Target, a bacterial HotDog ACOT-type domain-containing protein: MSESNSRDETASHQSPEVETPRGVLAIRQVAMPANLNSGGNVFGGWLLAQMDLAGGITANDRAQGRVATVAITAMEFHLPVFAGDVLCCYADVTHVGTSSLTIHVQAWVHRRNGTDVDDLKVTEGDFVFVALEQDGSKRVVPQP

Starting design, a 70-residue minibinder: SEAEAPAEELLDVIAYVMRLAYRNLKKLDGKTSEEAKELREGTEKIIAWLKEKAKNPGEVRRIPYFKMAV

The site comprises a target strand (T69 to T73), the loop after it (A74 to F82), and a helix carrying G44, G45 and L48, with its preceding loop. The binder meets it with its first helix and with a loop and strand near its C-terminus. All structures and outcomes here are computed, and none is confirmed by experiment. Each mutant is compared with the reference, the best design so far.

Q: What does D12M do in the binder's first helix?

A: The modelled interface deteriorates. D12 rests against target F43 and G44, whereas the methionine mutant cannot be placed reliably. A carboxylate may suit this spot at the start of the target helix, where backbone amides often favor negative charge.

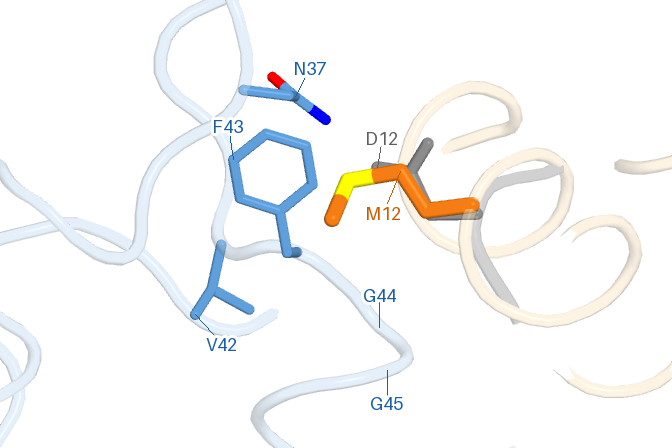
D12M laid onto the reference pose, with the old side chain gray, the new one orange, and target residues, including F43 and G44, blue. Throughout, dashed lines are the polar contacts of just the one model drawn; the text counts only contacts that most of the models share.

Q: What about V17F, farther along that helix?

A: The modelled interface improves greatly, and this mutant becomes the reference. Valine only grazes target L48, while phenylalanine packs against both L48 and I72. The larger ring probably fills a hydrophobic gap between the target's helix and strand.

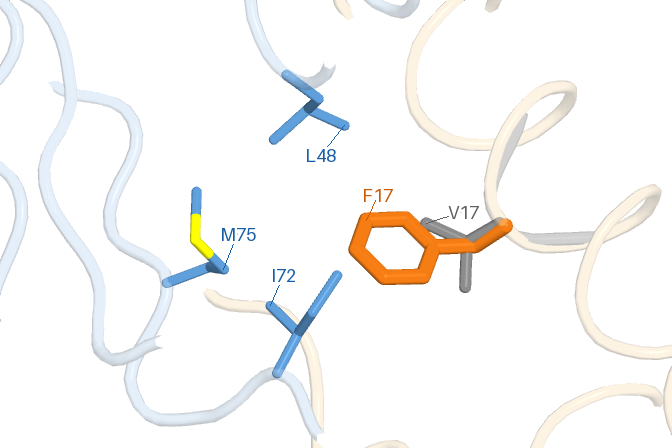
V17F with target L48, I72 and M75.

Q: How does K67R fare in the binder's strand?

A: It is predicted to be neutral, so lysine stays. Either side chain makes only glancing contact with target V70 and A71, which may be why exchanging positive residues matters little. Binder D12 gains packing against target G44, without evident benefit.

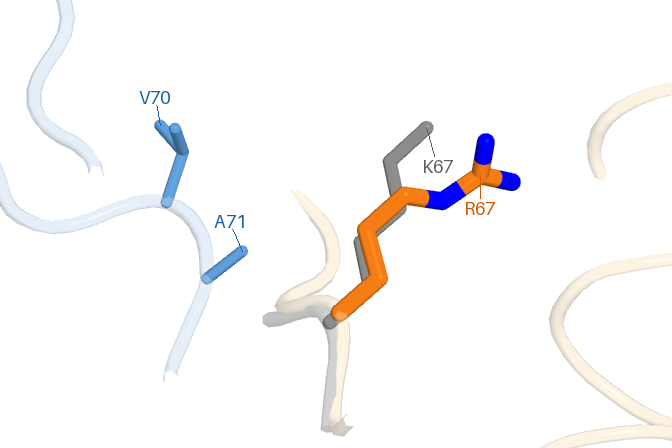
K67R beside target V70 and A71.

Q: Does E8D, a shorter acid in the first helix, change anything?

A: The modelled interface holds level, and the swap is dropped. E8 hydrogen-bonds to target N41, while aspartate bonds to and packs against both N37 and N41. Binder D12 again picks up target G44. The added polar contacts may only repay the cost of displacing water.

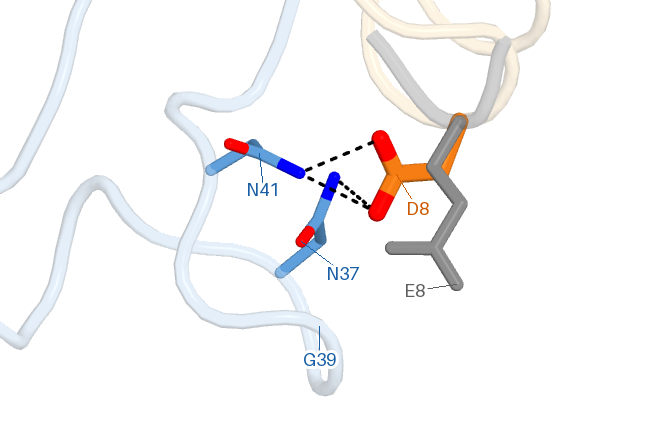
E8D with target N37, G39 and N41.

Q: What follows from A3E, near the binder's N-terminus?

A: The prediction is neutral, and alanine remains. It skims target H78 and L79; glutamate also reaches P80 and F82, but just as lightly, and binder D12 gains target G44. Position 3 seems too peripheral for the extra length to count.

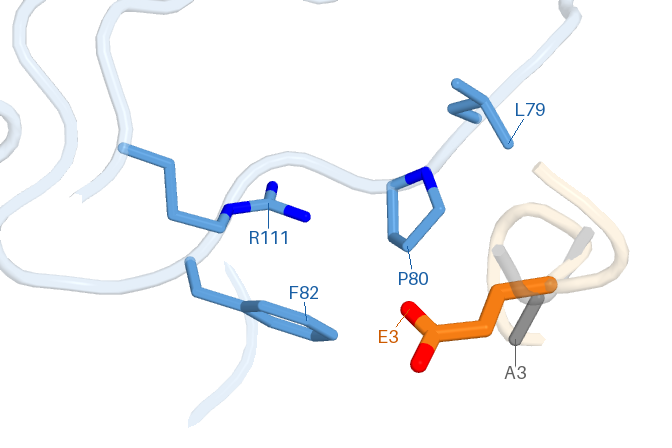
A3E near target L79, P80 and F82.

Q: And Y65D, in the loop before the binder's strand?

A: This swap is predicted to be strongly beneficial and joins V17F in the reference. Tyrosine lies against target A71 and T73. Aspartate gives up A71, keeps T73 and hydrogen-bonds to the backbone of target A74, plausibly pinning the loop. Binder D12 also gains target G44, but neutral mutants share that contact, so the new bond is the likelier cause.

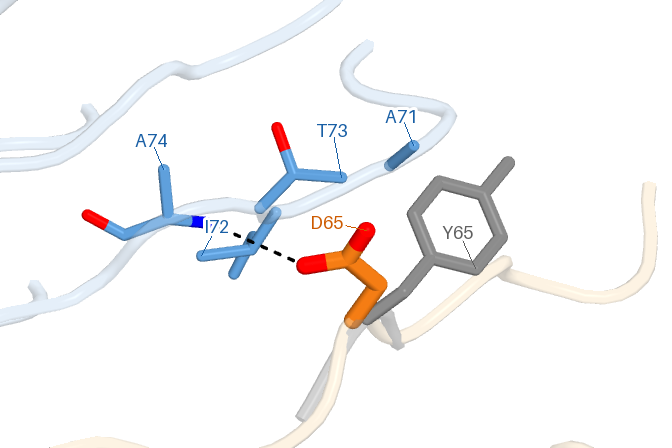
Y65D with target A71, I72, T73 and A74.

Q: What happens with F66D, next door in the strand?

A: The modelled interface deteriorates sharply. F66 pairs its backbone with that of target I72, and with aspartate the binder has no dependable placement. Although that bond uses no side-chain atoms, aspartate is a poor strand former and may unsettle the pairing.

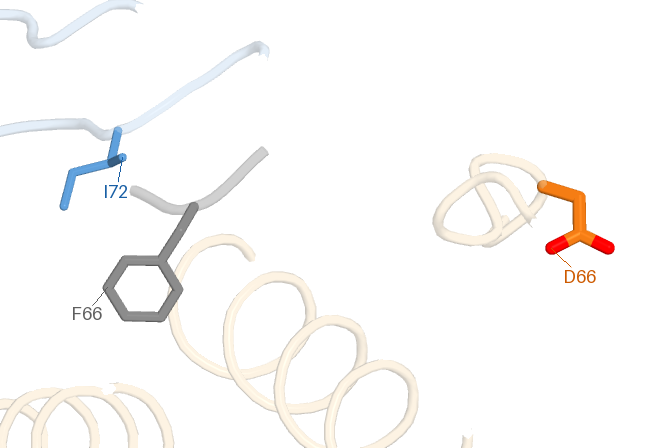
F66D laid onto the reference pose beside target I72.

Q: How does P6Y affect the design, early in the first helix?

A: The modelled interface improves, and the swap is carried forward. Proline sits against target N41 and P80. Tyrosine keeps P80, packs against L79 and hydrogen-bonds to its backbone, while binder A5 takes over the contact with target N41. A ring with a polar tip appears to suit this loop.

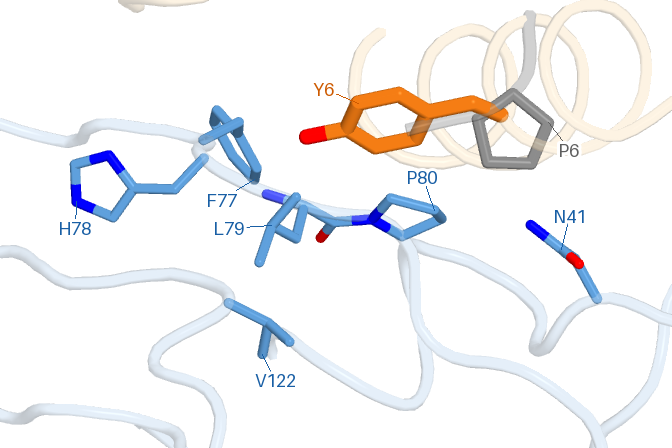
P6Y with target residues including N41, L79 and P80.

Q: What does P64Q do in the binder's loop?

A: It is predicted to be strongly deleterious. Proline hardly meets target I72, yet the glutamine mutant finds no convincing position, so direct contacts do not explain the loss. Proline's rigidity may hold neighboring binder residues I63 and D65 in place.

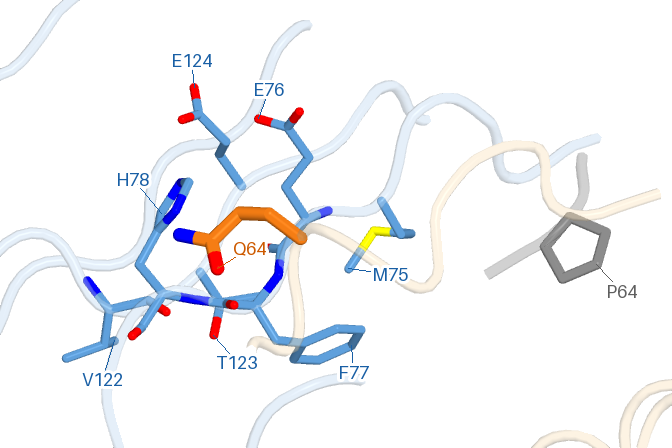
P64Q laid onto the reference pose, with target M75, E76 and F77 among the residues drawn.

Q: How about a positive charge in the strand, with F66R?

A: The modelled interface deteriorates severely. The reference has its backbone bond to target I72, whereas the arginine mutant yields no trustworthy arrangement. Since both charges fare badly here, losing the hydrophobic ring may matter more than the sign of the charge.

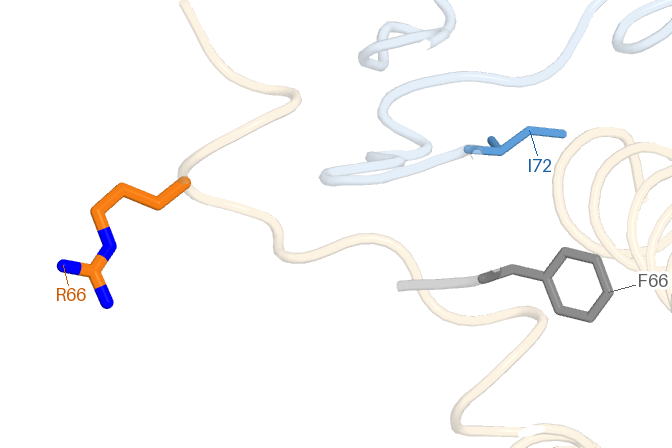
F66R laid onto the reference pose next to target I72.

Q: What comes of E9M in the first helix?

A: The swap is predicted to be neutral and is not kept. Glutamate's hydrogen bond to the backbone of target V81 gives way to packing against P80. Binder E2 and A5 gain contacts around target P80, while binder A5, Y6 and I63 lose interactions with target N41, L79 and M75, respectively. Gains and losses seem to cancel.

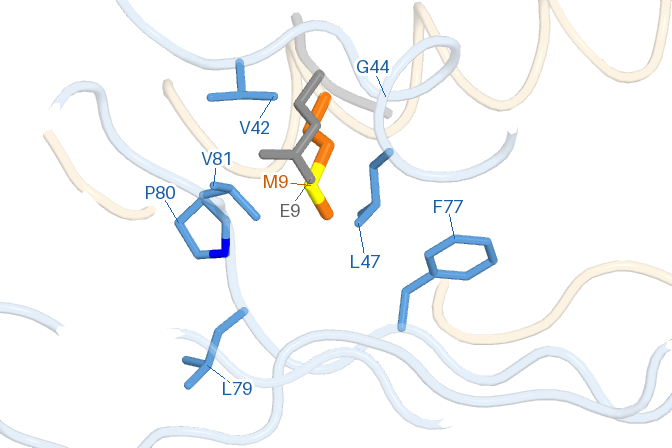
E9M with target residues including F77, P80 and V81.

Q: What if the strand takes a different ring, with F66H?

A: The predicted effect is deleterious, though less so than with aspartate or arginine. Histidine preserves the backbone bond to target I72, but binder D12 loses its packing against target G44. A smaller, more polar ring may replace phenylalanine only in part.

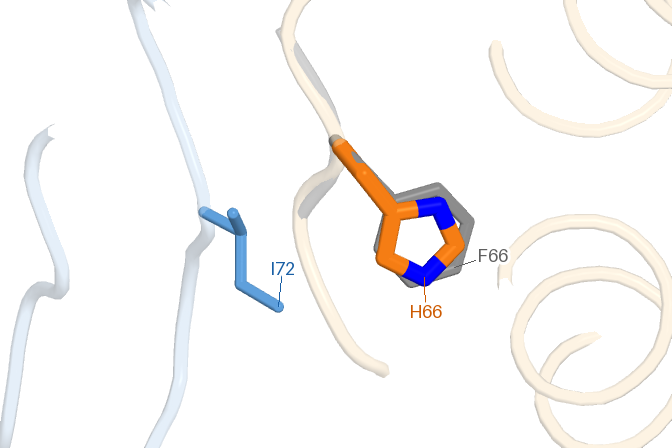
F66H beside target I72.

Q: Does reversing a charge near the N-terminus, with E2R, matter?

A: The modelled interface is essentially unchanged, so glutamate stays. Both residues lean on target F82, suggesting that this contact depends little on charge.

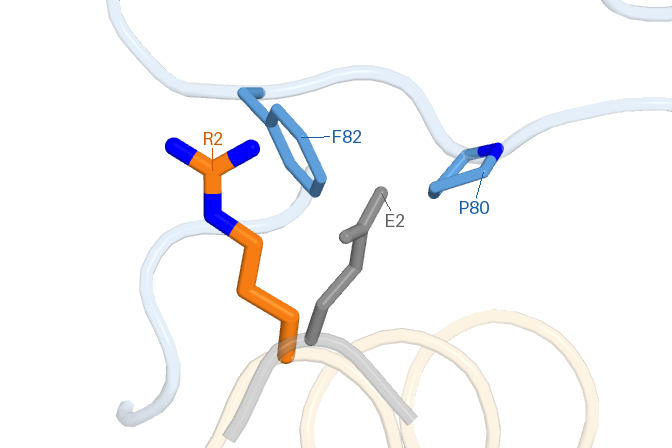
E2R with target P80 and F82.

Q: How does D12E, a longer acid in the first helix, compare?

A: It is predicted to be neutral, and the reference stands. Glutamate keeps target G44 and trades F43 for V42. Binder Y6 gains a hydrogen bond to the backbone of target H78, while binder I63 loses its backbone bond to target M75. Set beside D12M, this suggests that charge matters more here than length.

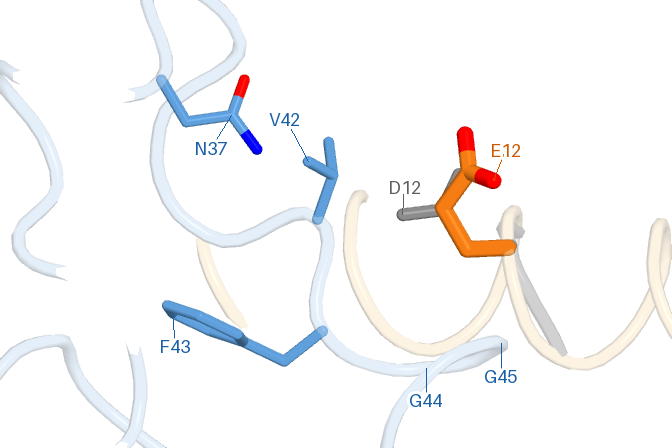
D12E near target V42, F43 and G44.

Q: What does adding a hydroxyl with A5S do, early in the same helix?

A: The modelled interface stays about the same, and alanine is retained. It packs against target N41, whereas serine contacts G39 and N41 and hydrogen-bonds to both. As with E8D, bonds to this loop may merely replace bonds to water.

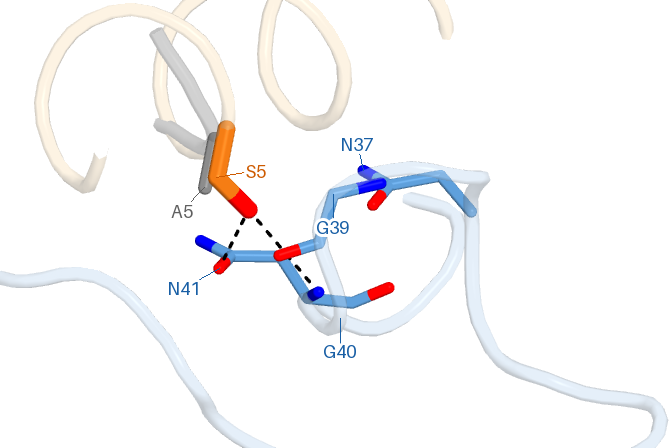
A5S with target N37, G39, G40 and N41.

Q: What is the effect of L20D, a helical turn beyond binder F17?

A: It is predicted to be highly deleterious. Leucine only brushes target I72, and aspartate makes no lasting target contact. So small a contact hardly explains the loss; leucine may instead support the binder's own hydrophobic packing, where a charge would be costly.

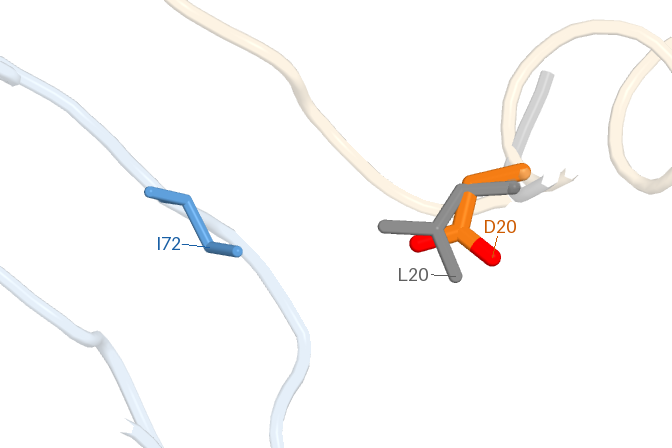
L20D with target I72.

The best design carries P6Y, V17F and Y65D, and its modelled interface is confidently placed and greatly improved over the start: SEAEAYAEELLDVIAYFMRLAYRNLKKLDGKTSEEAKELREGTEKIIAWLKEKAKNPGEVRRIPDFKMAV

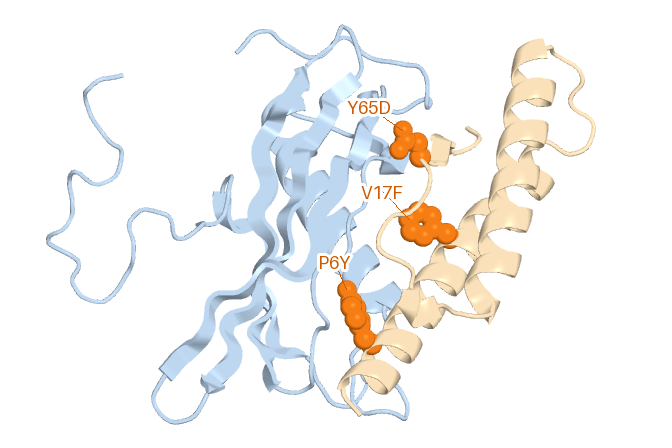
The final complex, with the target pale blue, the binder pale orange, and the P6Y, V17F and Y65D side chains as orange spheres.

The predictions favor a binder whose helix presents hydrophobic side chains, here L10, V13, Y16 and F17, to the target surface around G44, L48, I72 and F77, with a large ring at position 17. They also favor tyrosine at binder position 6, reaching target L79 and P80, and an acid of either length at position 12.

Along target V70 to F77, the modelled interface relies on backbone pairing by binder R61, I63, F66 and M68, alongside a salt bridge from binder R62 to target E76. This binder segment does best with proline at 64, a short hydrogen-bonding aspartate at 65 and phenylalanine at 66.

The swaps to avoid are charged or polar residues at 66, glutamine at 64, aspartate at 20 and methionine at 12. Those tried at binder positions 2, 3, 5, 8, 9 and 67 are predicted to make little difference, even when they add hydrogen bonds.